Changing a nanobody against an Iodobacter STAS domain

The binder covers a face of this STAS domain-containing protein made of several beta strands, their neighbouring loops and the edge of a helix. Hydrophobic side chains lie across the strands, with charged and polar ones around them. All structures and binding outcomes here are computed, and none has been measured in an experiment.

Target sequence: MSLLLEHHNGQTLARLQGELTIFNVAEAQDDLLNLLNHDEVIIDLSEVSELDSCGAQLLAILQAEAINTGKSIALFTLDPAMKHTFQNLGVMVCSKLPTEAHHDGS

Starting nanobody: QVQLQESGGGLVQAGGSLRLSCAASGSTFSFFRMGWYRQAPGKQRELLASISDSGSAYYADSVKDRFTISRDNAKNTVYLQINSLKPEDTAVYYCNSALLLAGPYVEEYWGQGTQVTVSS

Co-folded model of the target and the binder:
Amino acid sequence: MSLLLEHHNGQTLARLQGELTIFNVAEAQDDLLNLLNHDEVIIDLSEVSELDSCGAQLLAILQAEAINTGKSIALFTLDPAMKHTFQNLGVMVCSKLPTEAHHDGS
Amino acid sequence: QVQLQESGGGLVQAGGSLRLSCAASGSTFSFFRMGWYRQAPGKQRELLASISDSGSAYYADSVKDRFTISRDNAKNTVYLQINSLKPEDTAVYYCNSALLLAGPYVEEYWGQGTQVTVSS
Repeated sequence: MSLLLEHHNGQTLARLQGELTIFNVAEAQDDLLNLLNHDEVIIDLSEVSELDSCGAQLLAILQAEAINTGKSIALFTLDPAMKHTFQNLGVMVCSKLPTEAHHDGS
Repeated sequence: QVQLQESGGGLVQAGGSLRLSCAASGSTFSFFRMGWYRQAPGKQRELLASISDSGSAYYADSVKDRFTISRDNAKNTVYLQINSLKPEDTAVYYCNSALLLAGPYVEEYWGQGTQVTVSS
């Protein structure tokens, strides 16, 4: 598992690559906890090859800790199955916001 | 407003190749990721490949050895090279892009799609 940090429009984008599973979640924990040093983070899961329930729970705990400290960690994935898994866990996943929306009923 | 335009689809015989293109317009925005999906009639839309703004690529296992995604930042264009095409690859192929917004929010944009039809 590798983690790359980039800045986009004043936000921190964390690109997670490889696996996040019971076999490596303990070793990944310190790197992921360091994301809490940033006020607003999006974790891009698009290059995650395997995510089990242990990995998903670690990300949920990280997001909850961000909230408890007045920060924000959101998850982004292109994989519909992974989106569904996080929704079932009550984990916040990045949502699409229309740039011209003014509450027109959509 | 960002718009995505796919091109390069068409009819091809089995075993053939196509190069799909997705041009982004309204490009004062920085896209952190662009991707390709397909949807066959009666099936769910599936992710095929994506590429980050730094060029790091991801592939679904089903296409990993036949498809190649690439990006030309000077042209704001993403390509999908699709090789060794099979009739089961027949679908509408969609380009997707992800733009970071203020706060921890992402806006996704979709093209209208380009038809790929593989004849046996």

Numbering runs sequentially along each chain and follows no antibody scheme. At the start, the binder's CDR1 and CDR2 meet a charged patch around target R15, D44 and E47. Its framework touches target L78, and its CDR3 reaches across target F76 toward L97. Each round changes the current lead, initially this starting design, and is compared with it.

Round 1 tests F32Y+E107D, and the predicted verdict is strongly detrimental. In the lead, CDR1 residue F32 lies against target L13, D44 and F76, while CDR3 residue E107 rests on target L97. The variant has no reliable pose. A hydroxyl in a largely hydrophobic site or a shorter reach to the leucine could be responsible.

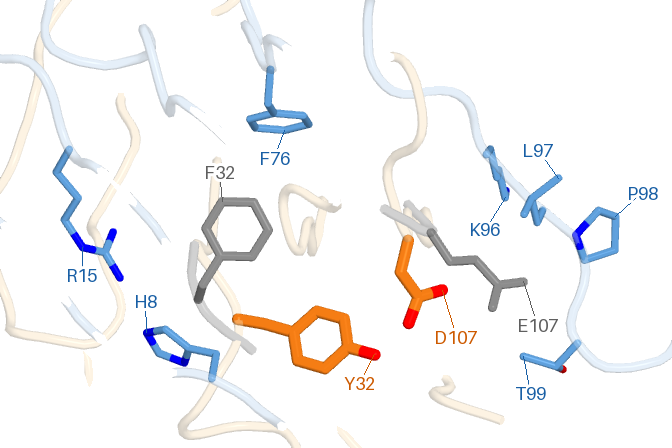
F32Y+E107D overlaid on the lead's pose near target R15, F76 and L97, with old side chains gray, new ones orange and target residues blue. Throughout, dashed lines are the polar contacts of just the one model drawn; a bond that most other predictions lack is treated as absent in the text.

With S52D+E107G in round 2, predicted affinity falls sharply, and the binder cannot be placed with confidence. CDR2 residue S52 only grazes target R15. Aspartate might pair with that arginine, but it also brings more negative charge toward a patch rich in acids. Glycine removes the side chain that lies on target L97.

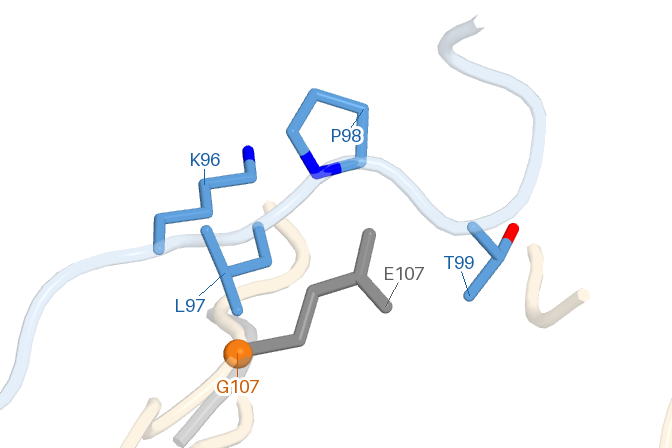
E107G overlaid on the lead's pose, with target K96, L97, P98 and T99.

Round 3, R33W+S56M+E108F, gives a large predicted loss and no dependable pose. In the lead, CDR1 R33 forms salt bridges with target D44 and E47, CDR2 S56 hydrogen-bonds to target E47, and CDR3 E108 pairs with target K83. The hydrophobic replacements cannot reproduce those interactions, which plausibly explains the loss, though not each change's share.

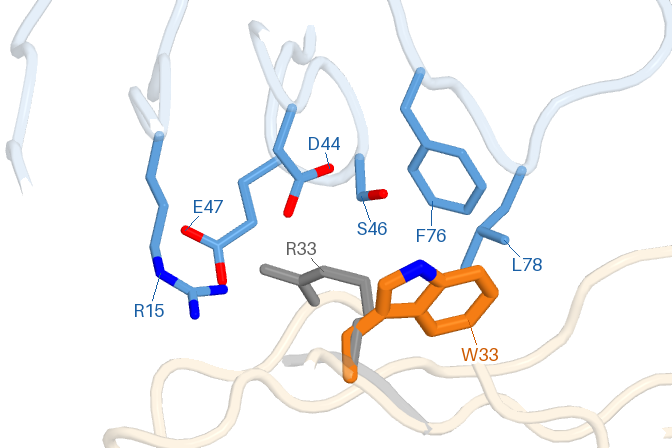
R33W overlaid on the lead's pose, with target R15, D44, S46 and E47.

For V106P+E107D in round 4, the computed verdict is heavily unfavorable. CDR3 residue V106 sits against target I42, F76 and C94. Proline restricts the backbone and removes its amide hydrogen, while aspartate shortens the neighbour touching target L97. The pose becomes uncertain, perhaps because this stretch no longer fits.

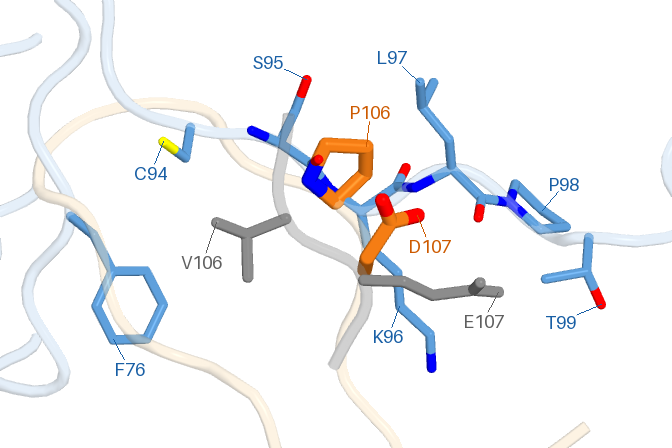
V106P+E107D overlaid on the lead's pose, with target F76, C94 and L97.

With S52N+Y58T in round 5, expected affinity drops steeply and no convincing complex emerges. Both CDR2 residues make only glancing contact in the lead, S52 with target R15 and Y58 with target S46 and E47. Such light contacts do not explain so large a loss.

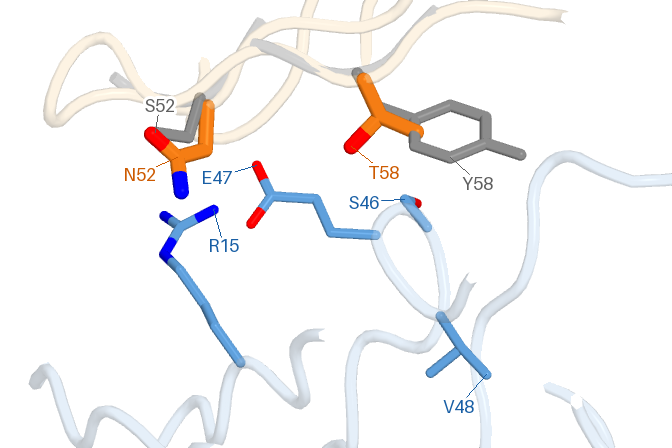
S52N+Y58T overlaid on the lead's pose, with target R15, S46 and E47.

Round 6, F32I+A102P, yields a predicted gain and becomes the current lead. I32 keeps the packing on target L13 and F76 and adds H8, giving up D44 and a backbone hydrogen bond to R15. In CDR3, P102 brushes target Q11 just as alanine did. Binder L100 and P104 gain packing on target Q11, although backbone bonds to that glutamine disappear, as does binder R33's salt bridge to target D44. A better hydrophobic fit at 32 or a stiffer CDR3 could account for the gain.

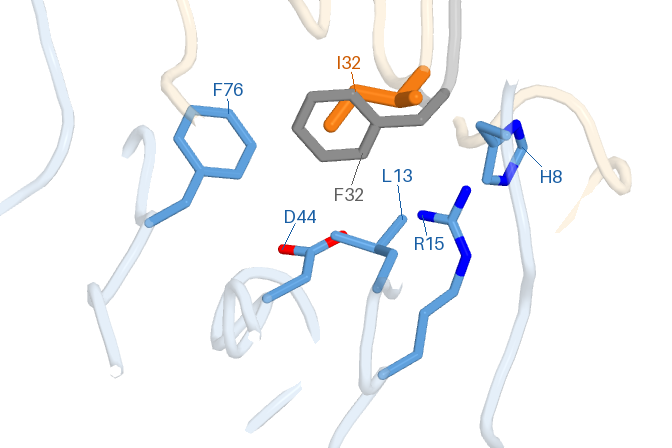
F32I with target H8, L13, R15, D44 and F76.

Round 7 tests I32R+Y105F, with a strongly negative predicted verdict and no trustworthy pose. Arginine puts a positive charge where isoleucine meets target H8, L13 and F76, close to target R15. That seems the likelier problem, since CDR3 residue Y105 only skims target I42, C94 and K96, but the changes are not tested apart.

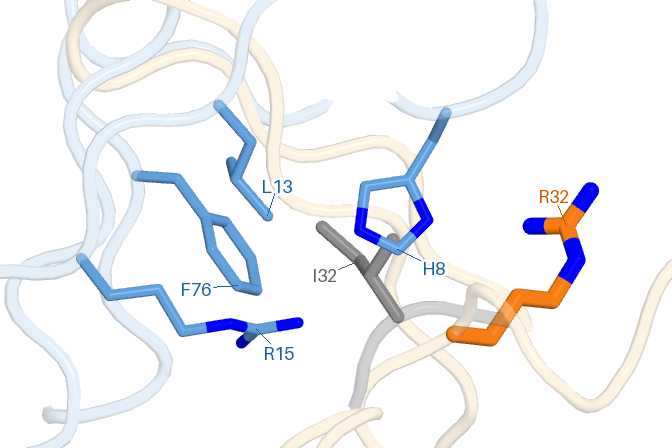
I32R overlaid on the lead's pose, with target H8, L13, R15 and F76.

With L101F+Y109N in round 8, modelled affinity falls a long way, and the binder's placement is unresolved. Neither CDR3 residue touches the target consistently in the lead, so the contacts offer no explanation. An effect on the loop's shape is possible.

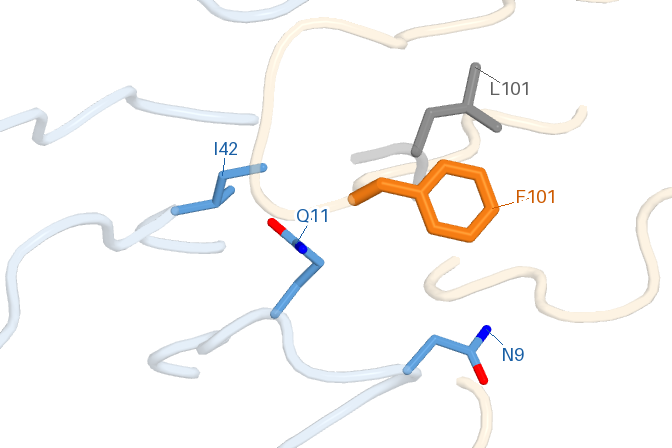
L101F overlaid on the lead's pose, with target N9, Q11 and I42.

Round 9, S56I+L101I, brings a large predicted loss without a settled pose. Isoleucine cannot make the hydrogen bond from binder S56 to target E47, whereas binder L101 has no regular contact to lose. As in round 3, a hydrophobic side chain at 56 may suit the neighbouring acid poorly.

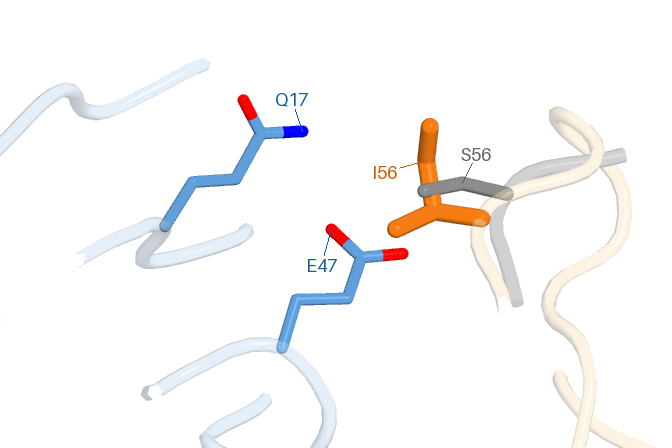
S56I with target Q17 and E47.

For R33N+D53R+V106E in round 10, the computed verdict is severely detrimental, and no pose is credible. Asparagine gives up binder R33's salt bridge to target E47. In CDR2, D53R turns attraction to target R15 into likely repulsion. V106E places a charge against target I42, F76 and C94. Any of these mismatches might be enough.

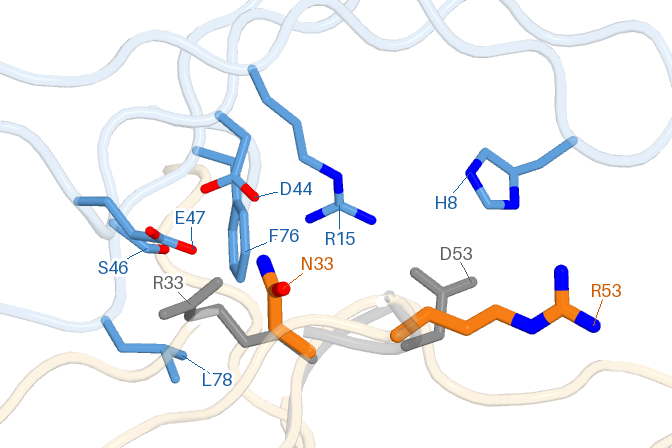
R33N+D53R overlaid on the lead's pose, with target R15, D44 and E47.

With L101R+G103F in round 11, predicted affinity rises, and this variant becomes the current lead. Binder G103 scarcely reached target Q11 and E40, but F103 spreads over target E40, V41, I42, S72, I73 and A74. R101 now rests on target L97, and both new residues make backbone hydrogen bonds to target Q11. Binder P104 loses its packing on target Q11, E40 and I42, while binder Y105 settles onto target L97 and P98, and binder V106 bonds backbone to backbone with target S95. The ring appears to fill a surface that glycine left open, though both changes may contribute.

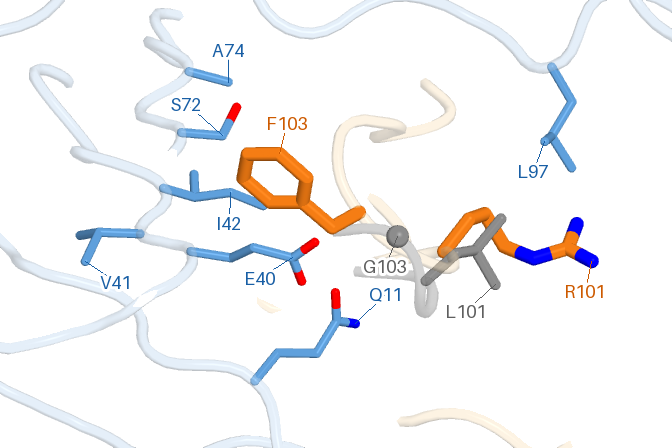
L101R+G103F with target Q11, E40, I42, S72, A74 and L97.

Round 12, S54R+F103G+Y105K, shows a predicted loss. In CDR2, R54 turns a marginal contact with target E6 into a salt bridge. However, G103 gives up the ring's broad packing, and K105 leaves target K96, L97 and P98, where the tyrosine lay. Binder R101 also loses target L97. The weakened CDR3 packing probably outweighs the new charge pair.

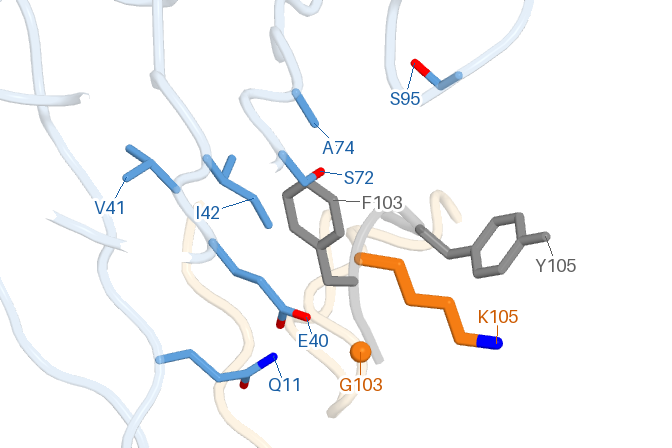
F103G+Y105K with target Q11, E40, I42, S72, A74 and S95.

Round 13 tests F29Y+P104D, and the expected verdict is strongly adverse. CDR1 residue F29 leans on target N9, while CDR3 residue P104 lightly touches target A74, C94 and S95. Aspartate would loosen the loop and add charge beside largely nonpolar residues, but with no reliable pose, the cause remains open.

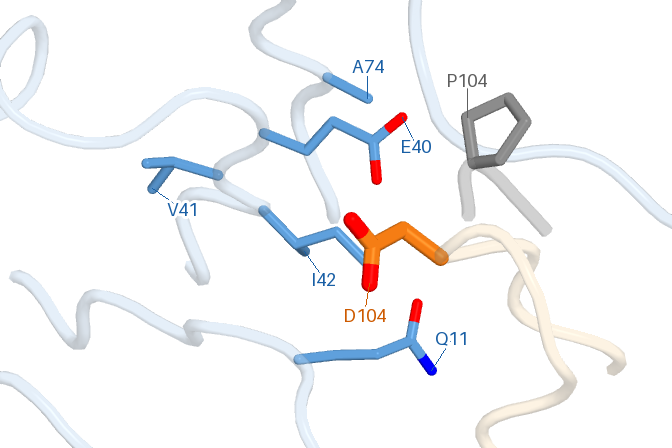
P104D overlaid on the lead's pose, with target Q11, E40, I42 and A74.

With L100P+F103G in round 14, computed affinity falls sharply and the pose is again uncertain. CDR3 residue L100 lies against target H8 and Q11, and proline may distort the backbone there. Glycine also removes the ring covering target I42 and A74, so the loop probably loses two supports at once.

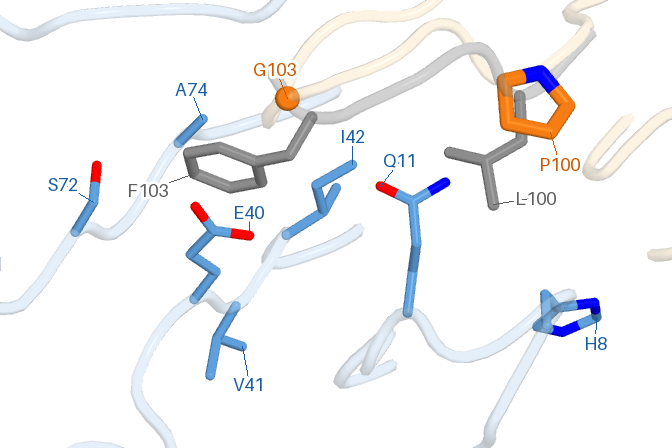
L100P+F103G overlaid on the lead's pose, with target H8, Q11, I42 and A74.

Round 15, F29S+S54R+L99H, produces a predicted gain and is carried forward as the current lead. R54 again packs against target E6 and forms a salt bridge with it, this time with binder F103 and Y105 in place. S29 gives up the contact with target N9, and CDR3 position 99 has no lasting contact before or after. Binder I32 loses a backbone bond to target R15, and binder L100 its packing on target Q11. The salt bridge is the most visible reason for the gain, although it is not isolated.

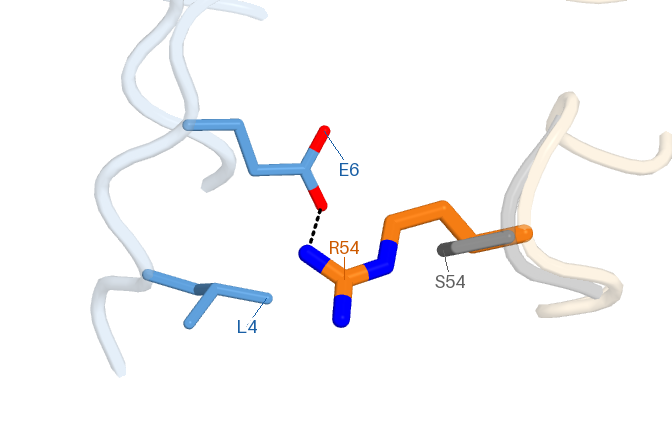
S54R with target L4 and E6.

For L100I+R101E+F103G in round 16, the predicted verdict is detrimental. I100 keeps target H8 and adds Q11 and I42, but E101 loses target Q11 and L97, and G103 vacates the surface under the ring. Binder Y105 also comes away from target L97 and P98. Every variant that restores glycine at 103 has fared worse, which suggests that the phenylalanine matters.

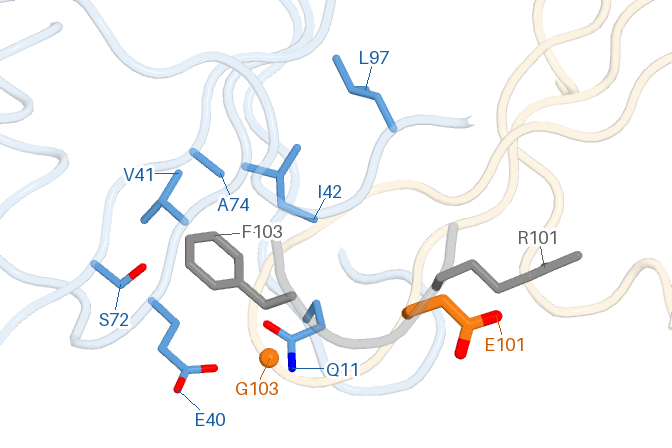
R101E+F103G with target Q11, E40, I42, S72, A74 and L97.

With N96D+R101Y in round 17, modelled affinity drops steeply. Y101 preserves arginine's backbone bond to target Q11 and its packing on target L97. Binder position 96, at the base of CDR3, grazes target L78 either way, and binder P104 and Y105 even gain contacts with target S95. The contacts do not explain the loss, though a poorly accommodated charge at 96 is one possibility.

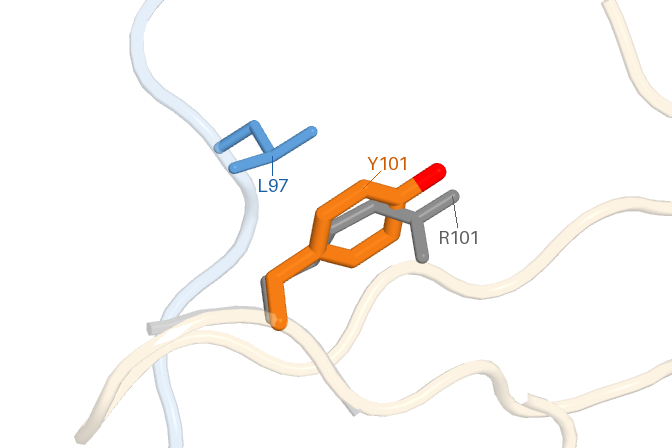
R101Y with target L97.

Round 18, S30R+S52A, returns a predicted loss. In CDR1, R30 loses serine's faint contact with target N9, while A52 stays at the fringe of target R15 and E47. Elsewhere, binder F103 and E107 lose hydrogen bonds to target Q11 and L97, respectively, while binder I32 and R54 gain contacts. These mixed shifts give no clear cause.

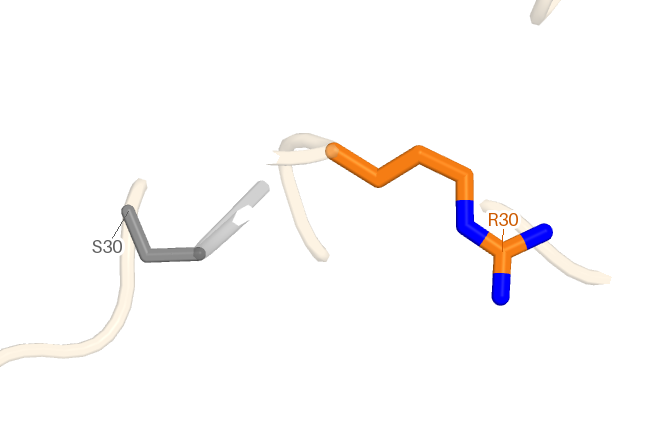
S30R, with the old binder overlaid on the new pose and no target residue near enough to draw.

Round 19 tests S30N+R101E, and the predicted verdict is about neutral, so the current lead stays. N30 brushes target N9 as serine did. E101 loses the packing on target L97 but keeps the backbone bond to target Q11, and binder L100 regains that glutamine. Positive charge at 101 thus seems dispensable, which points further toward F103G as the main cost in round 16.

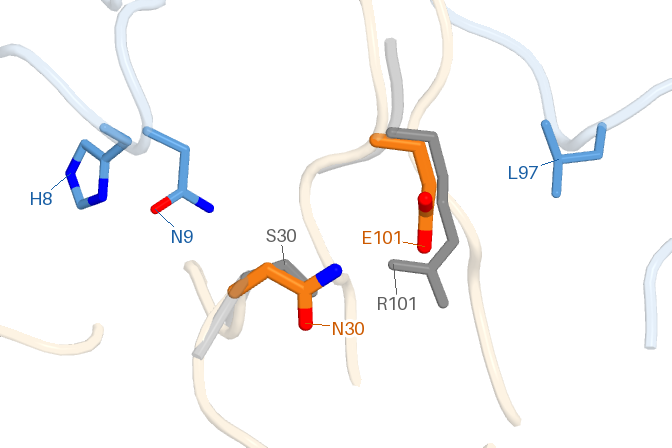
S30N+R101E with target H8, N9 and L97.

The best design is the one from round 15, carrying F29S+F32I+S54R+L99H+L101R+A102P+G103F. It is predicted to bind far better than the start, with a confidently modelled interface.

Final nanobody: QVQLQESGGGLVQAGGSLRLSCAASGSTSSFIRMGWYRQAPGKQRELLASISDRGSAYYADSVKDRFTISRDNAKNTVYLQINSLKPEDTAVYYCNSAHLRPFPYVEEYWGQGTQVTVSS

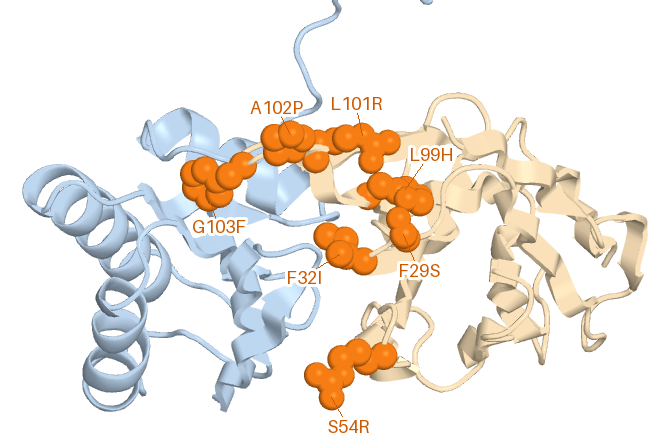
The final complex, with the target pale blue, the binder pale orange and side chains that differ from the start as orange spheres.

The predictions favor hydrophobic cover across this target's strands and the loop beside them. That means a nonpolar residue such as isoleucine at binder 32 against target H8 and F76, phenylalanine at 103 over target I42 and A74, tyrosine at 105 on target L97 and P98, and valine at 106 against target F76 and C94. Binder L100 and E107 add packing on target H8 and K96, respectively, and CDR3 is held by backbone bonds to target Q11 and S95.

Around this packing, the predictions favor matched polar partners: binder R33 and S56 for target E47, binder D53 for target R15, binder R54 for target E6, and binder E108 for target K83. Framework Y37 and L47 hold target L78. The changes to avoid are glycine at 103, charge at 32 or 106, proline at 100 or 106, shorter side chains at 107, and replacements that break those polar pairs. Even lightly contacting S52 is replaced only in variants predicted to be worse. Because changes always come in groups, each preference for a single position remains an inference.